# Designing an antibody Fv against a Marinomonas phage tail protein

The binder covers a broad face of a phage tail protein from Marinomonas. This surface is built from strands and loops, with a little helix near the C-terminus, and mixes charged side chains with polar and nonpolar patches.

Target sequence: MRLTGKDFTLMIGDYQVRVESMNASITDNRKVVKENGIPVDYTNGDVECSGEIELNIKNFKLISAAAKSAGSWRELKPFDIGINGKVSGEEQSIELDKCLLRISDLINIDPNSNDQMKVKLPFDVTGPDFVTIDGTTYLSAHDIRDL

Starting Fv: VH: EVQLQQSGAELVKPGASVKLSCTASGFTRGSPIVHWVKQRPEQGLEWIGRIDMYDGDIKYDPKFQGKATITADTSSNTAYLQLSSLTSEDTAVYYCARGKKMEYWGQGTTLTVSS VL: DIVLTQSQKFMSTSVGDRVSVTCKASQNLQSNVAWYQQKPGQSPKALIYSAKFRYSGVPDRFTGSGSGTDFTLTISNVQSEDLAEYFCQQDFIYPLTFGGGTKLEIK

This is the structural model for those sequences.
């Protein structure tokens, strides 16, 4: 899922960080089992959710301050993301549990952009609730008991 | 099928301490966050704090710093609220609530502080 | 601390009516408001999360609305079992805080 053109605020450490856009995607590695070309079942597989937040340099400096308060970038604790939006005129709620920021690309500047410099920070969902869609968890109780 | 069982009512004297418990059953998934909430007669609900039993993170309302201590035993799925230096202001019903959104609530524990 | 104000402490209504319980926040919460029902002698029960989404098992006559600083819980076709106190709660910024409550009486 991708949200663009919408400012929203995340709590990262003790800082209110304004984010200009984000996306998140689930990778579900369950595979369809077929017999004679016809689906009959599926296998279990790993489930991952990752995404990216986009923010201006002012708000990136707030994240930098949060990391400094934590003692290092690696000590920066994961944070929750809650999103409400409309899909086909209906309200939808998405909750991402314990999103861990990655600082994998130190410079993410598009010199051809007509906007101010934007910073894109990837993240992974690491929490046991994983993803909740409209109040229903993506994972089942069986999925979680093995974590 | 989710149930939170809280410890029984307490009658204690001023100056003492008490330790309340909240044990979850029927939870096999999700974030094991336990909140503690105070409710005095004819008053609203006050959030005391919460513990995330997954990573041990604890948050308190500053008004309860030094009064309340939240702990947990993950092996027994039990969270604890210890209240110290009890006064009449601590007489209340104390609830535990579980989940990121406080979805599930215990039955409450009545604490009476009386001389 | 974020203050949630429920300006009506008491409300009285009749079965079949429509009532609205209001909650005003001291600062922008976006949609980070929940609603709870507490019947006499019982624990709170979660009704609404994220301002407008019902939990499983909550009747559709309970509707949450609002964003920013102004939030409303609307109960359509009020039933006798809706006799309770209703609380709003914000889950955006620690410490988490509750509104003062609105007691709904049914005549």
């Amino acid at each position: 899922m991708r949200l663009t053109g919408k400012d929203f605020t995340l709590m990262i450490g003790d800082y209110q960080v304004r984010v200009e856009s984000m996306n998140a995607s689930i990778t579900d590695n369950r595979k369809v089992v077929k017999e004679n070309g016809i689906p009959v079942d599926y296998t279990n597989g790993d489930v991952e959710c990752s995404g990216e937040i986009e923010l201006n340099i002012k708000n990136f400096k707030l994240i930098s301050a949060a990391a400094k308060s934590a003692g290092s970038w690696r000590e920066l604790k994961p944070f929750d993301i809650g999103i409400n939006g409309k899909v086909s005129g209906e309200e939808q709620s998405i909750e991402l549990d314990k999103c861990l920021l990655r600082i994998s690309d130190l410079i993410n500047i598009d010199p051809n952009s007509n906007d101010q410099m934007k910073v894109k920070l990837p993240f992974d969902v690491t929490g046991p609730d994983f993803v909740t869609i409209d109040g229903t968890t993506y994972l089942s109780a069986h999925d979680i008991r093995d974590l | 099928e989710v149930q939170l069982q809280q410890s029984g009512a307490e009658l204690v004297k001023p100056g003492a301490s008490v330790k309340l418990s909240c044990t979850a059953s029927g939870f096999t998934r999700g974030s094991p966050i336990v909140h503690w909430v105070k409710q005095r007669p004819e008053q609203g609900l006050e959030w005391i704090g919460r513990i995330d039993m997954y990573d041990g993170d604890i948050k308190y309302d500053p008004k309860f710093q030094g009064k309340a201590t939240i702990t947990a035993d993950t092996s027994s799925n039990t969270a604890y609220l210890q209240l110290s230096s009890l006064t009449s202001e601590d007489t209340a019903v104390y609830y535990c609530a579980r989940g990121k959104k406080m979805e599930y609530w215990g039955q409450g524990t009545t604490l009476t502080v009386s001389s | 601390d974020i203050v949630l104000t429920q300006s009506q402490k008491f409300m009285s209504t009749s079965v079949g009516d429509r009532v609205s319980v209001t909650c005003k926040a001291s600062q922008n919460l976006q949609s980070n408001v929940a609603w709870y029902q507490q019947k006499p002698g019982q624990s709170p029960k979660a009704l609404i999360y994220s301002a407008k989404f019902r939990y499983s098992g909550v009747p559709d006559r309970f509707t949450g609305s609002g964003s920013g600083t102004d939030f409303t819980l609307t109960i359509s076709n009020v039933q006798s079992e809706d006799l309770a106190e209703y609380f709003c709660q914000q889950d955006f910024i620690y410490p988490l805080t509750f509104g003062g409550g609105t007691k709904l009486e049914i005549k």

All structures and outcomes here are predictions, and none rests on a binding measurement. Residues are numbered sequentially along each chain, not by an antibody convention, and binder residues are marked VH or VL. Each candidate is compared with the parent, the best design so far, and its mutations carry forward only if it is superior.

## 1. VH D57->Y

VH D57, in CDR-H2, only grazes target K77. With tyrosine here, the candidate is inferior by the score. It has no reliably modelled pose, and so faint an original contact does little to explain the decline.

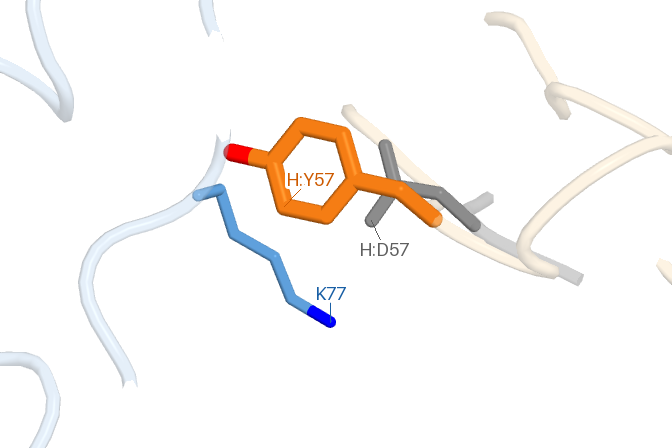
VH D57->Y near target K77, with the old side chain gray, the new one orange and target residues blue. Each close-up shows one of several predicted models, with close polar atoms joined by dashes; the text goes by what most predictions agree on, which may be fewer bonds.

## 2. VH R29->V + VH D52->E

VH R29 in CDR-H1 brushes target A141, while VH D52 in CDR-H2 forms a salt bridge with target K98. The score rates this pair far inferior, and the binder's placement becomes uncertain. Glutamate keeps the charge but may be too long for the bridge, although the valine could also be responsible.

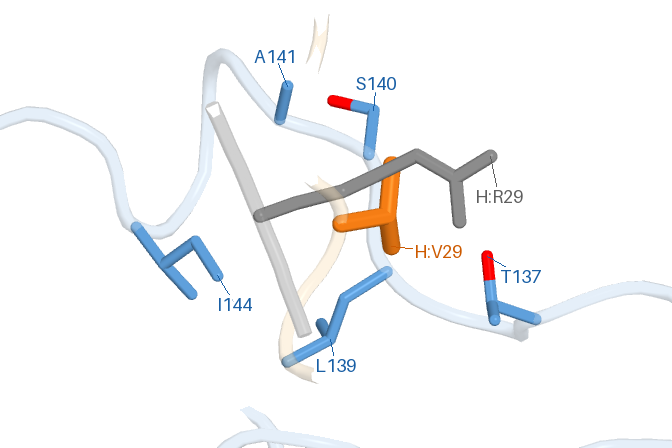
VH R29->V beside target T137, L139, S140, A141 and I144.

## 3. VH D52->N

This mutation removes the charge that VH D52 pairs with target K98, while roughly keeping its shape. The result is far inferior by the score, with no dependable pose. Since nothing else changes, the negative charge probably matters: an amide can hydrogen-bond to lysine but cannot form a salt bridge.

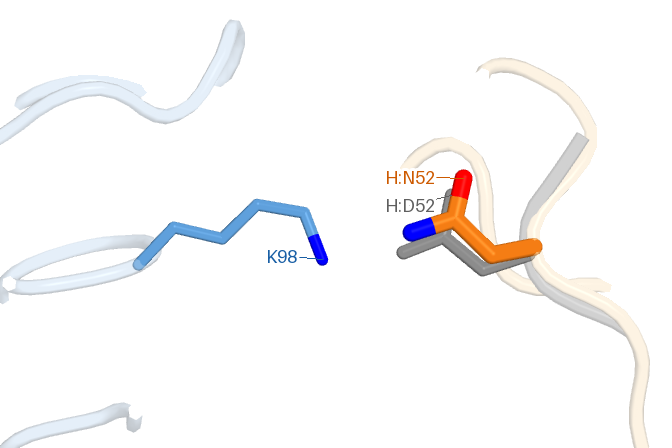
VH D52->N and target K98, with the variant laid onto the parent's pose.

## 4. VL I93->L

VL I93, in CDR-L3, rests against target M11. Its isomer leucine proves inferior by the score, and the complex cannot be modelled with confidence. Both side chains are hydrophobic, so the difference may lie in how isoleucine's branching fits the methionine or shapes the loop.

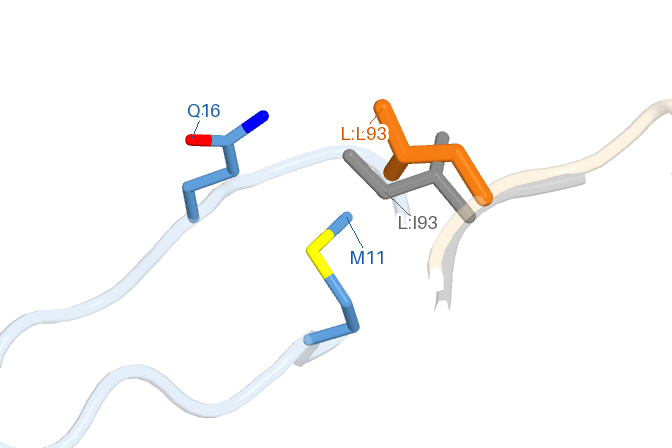
VL I93->L near target M11 and Q16.

## 5. VH R29->H

Histidine replaces VH R29, which has only a glancing contact with target A141. By the score, candidate and parent are about level, so the parent stays. The ring lies against target A141 and I144, but this extra packing at the rim apparently brings no net benefit.

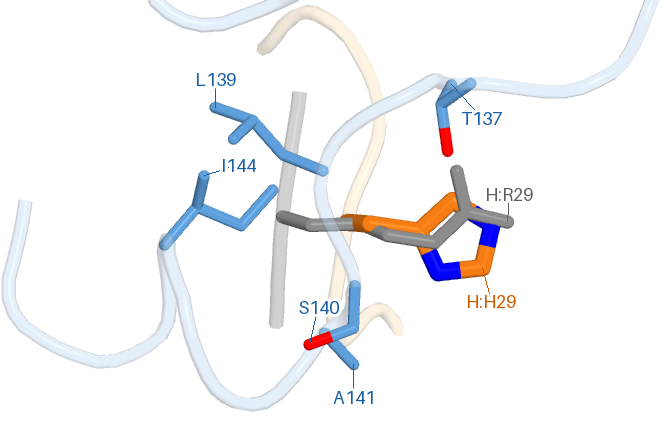
VH R29->H with target T137, L139, S140, A141 and I144.

## 6. VH G30->R

VH G30 in CDR-H1 has no side chain and scarcely reaches target D129. The arginine candidate is superior by the score and becomes the parent.

VH R30 packs against target T137 and I144, and hydrogen-bonds to T137 and to the backbone of L139 and S140. Nearby, VH R29 gains packing on target L147, and VH P32 on target P128. Arginine likely suits this spot because its long stem fills unused space and its tip offers several hydrogen-bond donors.

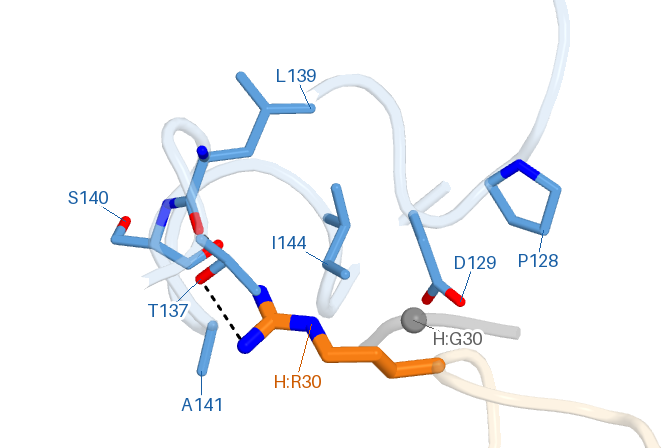
VH G30->R among target P128, D129, T137, L139, S140 and I144.

## 7. VH D52->E + VL F53->L

VH D52 bridges to target K98, and VL F53 in CDR-L2 lies across target N84, E91, Q92 and S93. Changing both gives a design far inferior by the score, without a trustworthy pose. The longer acid recurs from candidate 2, making it a suspect, but losing the broad aromatic ring could be just as costly.

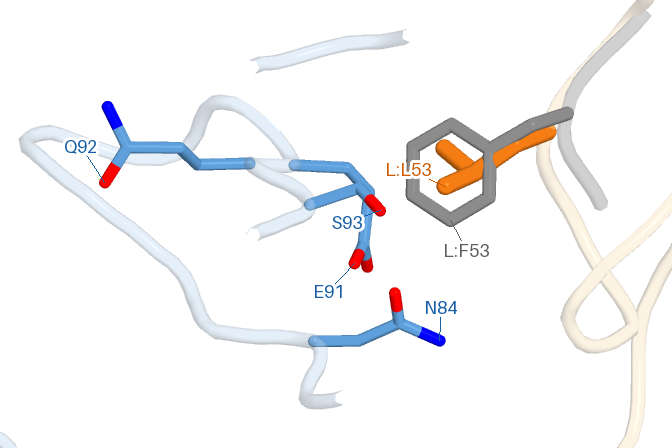
VL F53->L against target N84, E91, Q92 and S93.

## 8. VH K100->N

In CDR-H3, VH K100 packs on target D80 and forms salt bridges with both D80 and D97. The score places the asparagine variant far below the parent, and no convincing pose emerges. A short, neutral side chain presumably can neither span nor compensate these two acids.

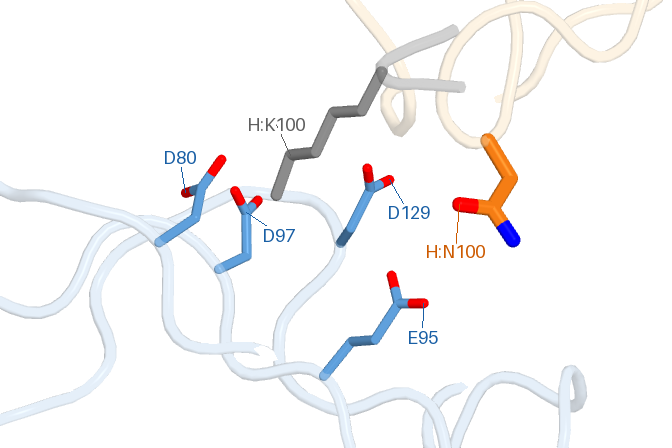
VH K100->N, laid onto the parent's pose, with target D80, E95, D97 and D129.

## 9. VH D55->N

VH D55 is the other CDR-H2 acid paired with target K98. Neutralizing it yields an inferior candidate by the score. The asparagine barely reaches the lysine, so the lost salt bridge is the likely cause. The penalty is milder than for the same mutation at VH 52, suggesting that VH D55 has a supporting role.

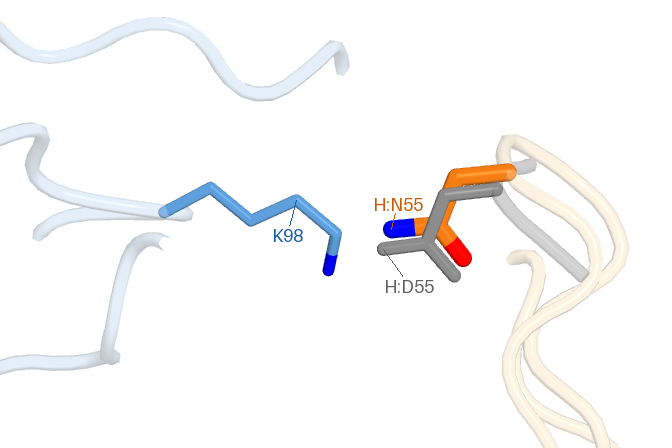
VH D55->N next to target K98.

## 10. VH P32->L + VH Y54->K

Both original residues pack on target P128, and VH Y54 also leans on target K98. Together the mutations are far inferior by the score, leaving the pose unresolved. The new lysine may repel target K98, and removing proline may loosen CDR-H1, but these effects cannot be separated.

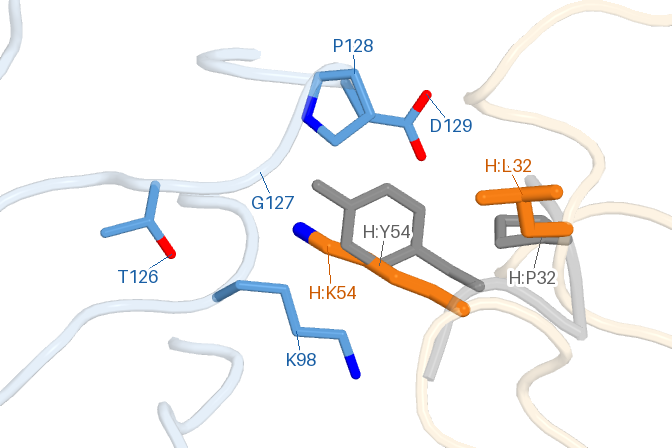
VH P32->L + VH Y54->K around target K98, T126, P128 and D129.

## 11. VH R30->N + VH K100->H

VH R30 engages target T137, L139, S140 and I144, while VH K100 pairs with target D80 and D97. This candidate comes out far inferior by the score and lacks a credible pose. Two long cations give way to shorter, largely neutral residues, so both sets of contacts may suffer.

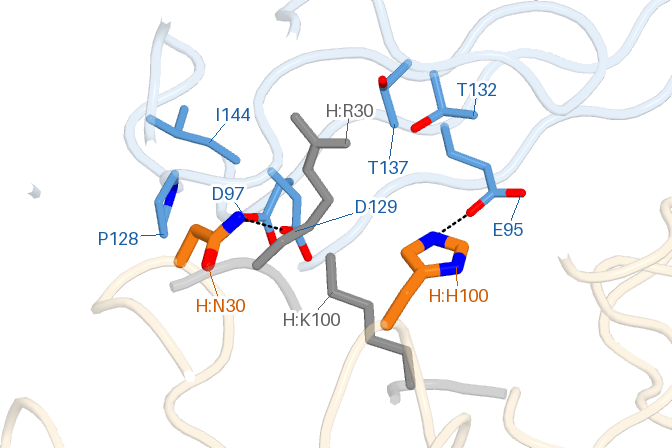
VH R30->N + VH K100->H near target E95, D97, D129, T137 and I144.

## 12. VL Q30->E

VL Q30, in CDR-L1, packs on target F8 and T9 and hydrogen-bonds to the T9 backbone. Glutamate is superior by the score, and this candidate takes over as parent.

VL E30 keeps those contacts and adds a hydrogen bond to the target T9 side chain, plausibly because a carboxylate is a strong acceptor for a hydroxyl. Packing also shifts elsewhere: VL Y49 gains target S93, for example, while VL F53 loses target E91 and VL F92 loses target M11.

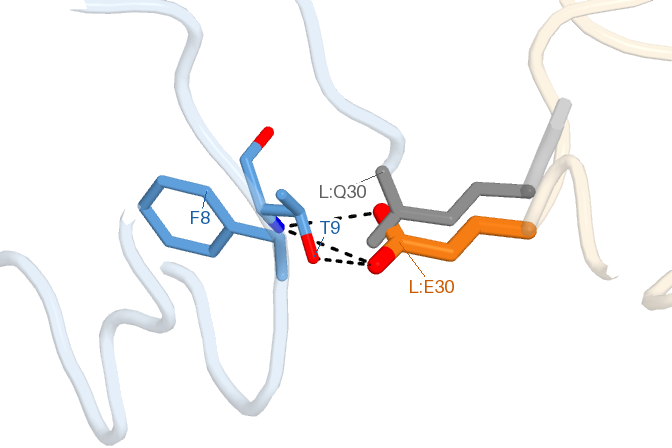
VL Q30->E beside target F8 and T9.

## 13. VL S31->G + VL F53->N

VL S31 hydrogen-bonds to target N84, and VL F53 covers target N84, Q92 and S93. By the score, the double mutant is far inferior.

The glycine hardly contacts target N84, while the asparagine makes hydrogen bonds to N84 and S93 in place of the ring's packing. VL Y49 and VH K101 also lose contacts. The new bonds seem insufficient to offset these losses, though neither mutation can be blamed alone.

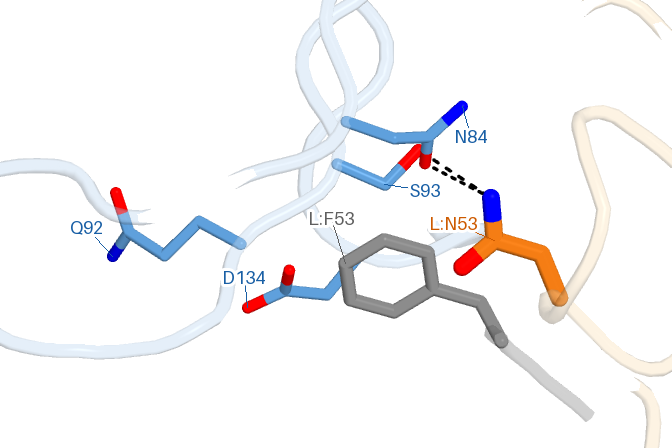
VL F53->N with target N84, Q92, S93 and D134.

## 14. VL Y49->L + VL S50->R

The framework residue VL Y49 packs on target S93 and hydrogen-bonds to the backbone of D134 and G135. VL S50, in CDR-L2, makes a backbone hydrogen bond with target N84. The score finds the pair superior, and both mutations enter the parent.

VL L49 gives up the tyrosine's hydrogen bonds but packs on target S93 and D134. VL R50 keeps the backbone bond, packs on target G82, I83 and S93, hydrogen-bonds to N84 and the G82 and I83 backbone, and forms a salt bridge with E95. VL F53 regains target E91, and VL Y55 meets target G135. The smaller leucine may make room for the arginine, but neither is tested alone.

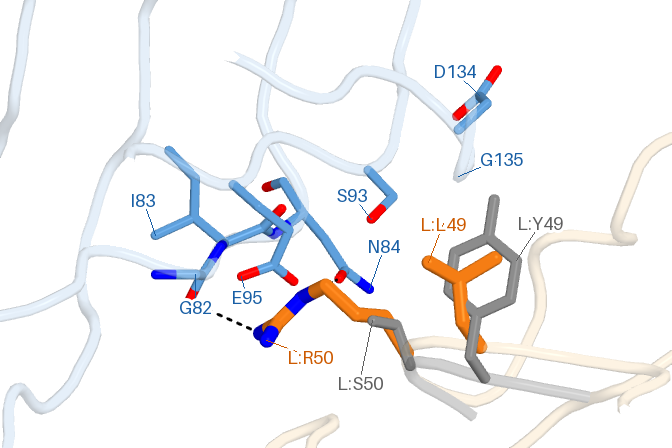
VL Y49->L + VL S50->R among target G82, I83, N84, S93, E95, D134 and G135.

## 15. VH Y54->H

VH Y54 packs against target K98 and P128. A histidine in its place is inferior by the score. The smaller ring retains P128 but loses K98, which suggests that tyrosine's size lets it cover both the proline and the lysine's aliphatic stem.

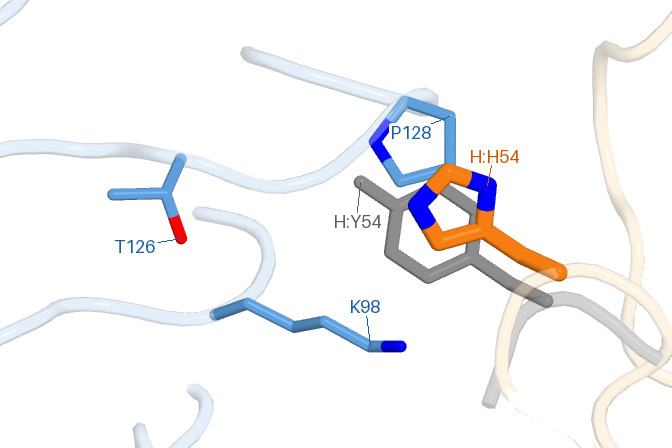
VH Y54->H near target K98, T126 and P128.

## 16. VH S31->H

VH S31, in CDR-H1, hydrogen-bonds through its backbone to target D129. The score shows little difference with histidine, and serine is retained. The same bond persists, probably because a main-chain contact asks little of the side chain.

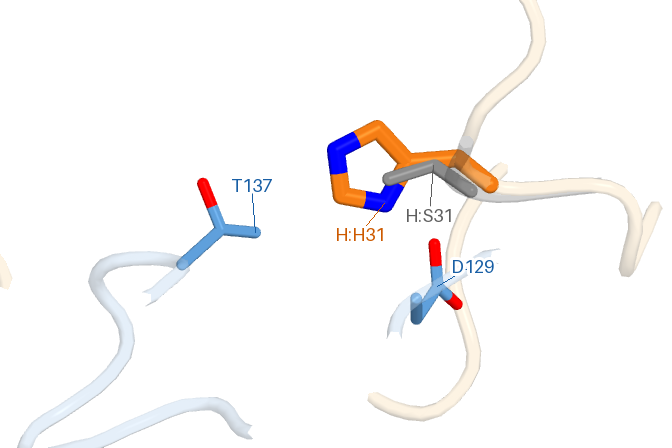
VH S31->H beside target D129 and T137.

## 17. VH R29->M + VH Y54->G

VH R29 packs on target L147, and VH Y54 on target K98 and P128. Replacing both leaves the design far inferior by the score.

Neither new residue holds a steady contact. Despite some new packing elsewhere, VH P32 loses its packing on target P128, VH K101 on target E95, and VL E30 on target T9. Candidate 15 points to the missing ring as a likely cause, although methionine may contribute.

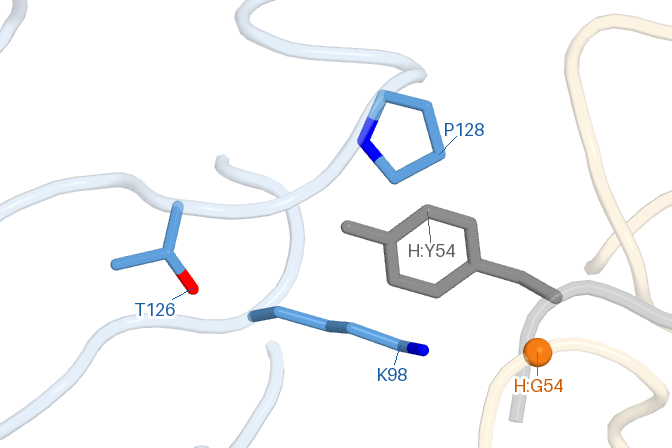
VH Y54->G with target K98, T126 and P128.

## What this target wants from a binder

The best design is candidate 14, which carries VH G30->R + VL Q30->E + VL Y49->L + VL S50->R. It is far superior to the start by the score, and its predicted interface is confident.

Final Fv: VH: EVQLQQSGAELVKPGASVKLSCTASGFTRRSPIVHWVKQRPEQGLEWIGRIDMYDGDIKYDPKFQGKATITADTSSNTAYLQLSSLTSEDTAVYYCARGKKMEYWGQGTTLTVSS VL: DIVLTQSQKFMSTSVGDRVSVTCKASQNLESNVAWYQQKPGQSPKALILRAKFRYSGVPDRFTGSGSGTDFTLTISNVQSEDLAEYFCQQDFIYPLTFGGGTKLEIK

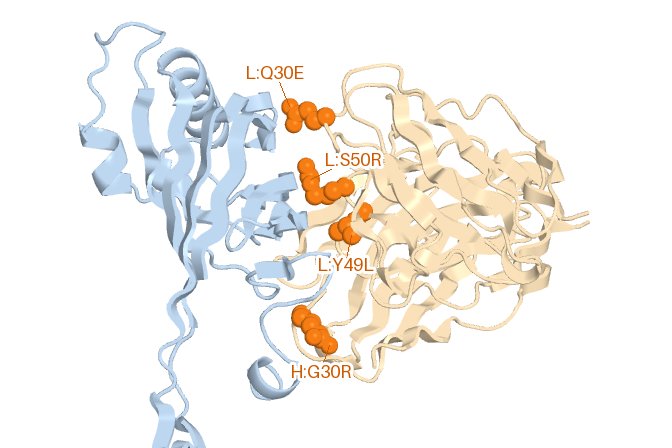
The final complex, with the target pale blue, the binder pale orange and side chains that differ from the start as orange spheres.

The predictions favor matched charges. Target K98 calls for aspartates at VH 52 and VH 55, and target D80 and D97 for lysine at VH 100. In the final model, VH K101 and VL R50 pair with target E95, VL K52 with target E91, and VL E30 with target R18 alongside its bonds to T9.

They also favor long side chains that both pack and hydrogen-bond: arginine at VH 30 reaching target T137 and I144, and arginine at VL 50, accompanied by VL L49, along target G82 to N84. Tyrosine is preferred at VH 54 and isoleucine at VL 93. VL F53 is worth keeping, although it is only ever changed alongside another residue. VH 29 and VH 31 each tolerate histidine without gain.

The changes to avoid, by these predictions, are neutralizing the salt bridges at VH 52, 55 and 100, shrinking the aromatic rings at VH 54 and VL 53, and placing tyrosine at VH 57. Even conservative swaps deserve caution, since VL I93->L and both candidates containing VH D52->E fall below their parents.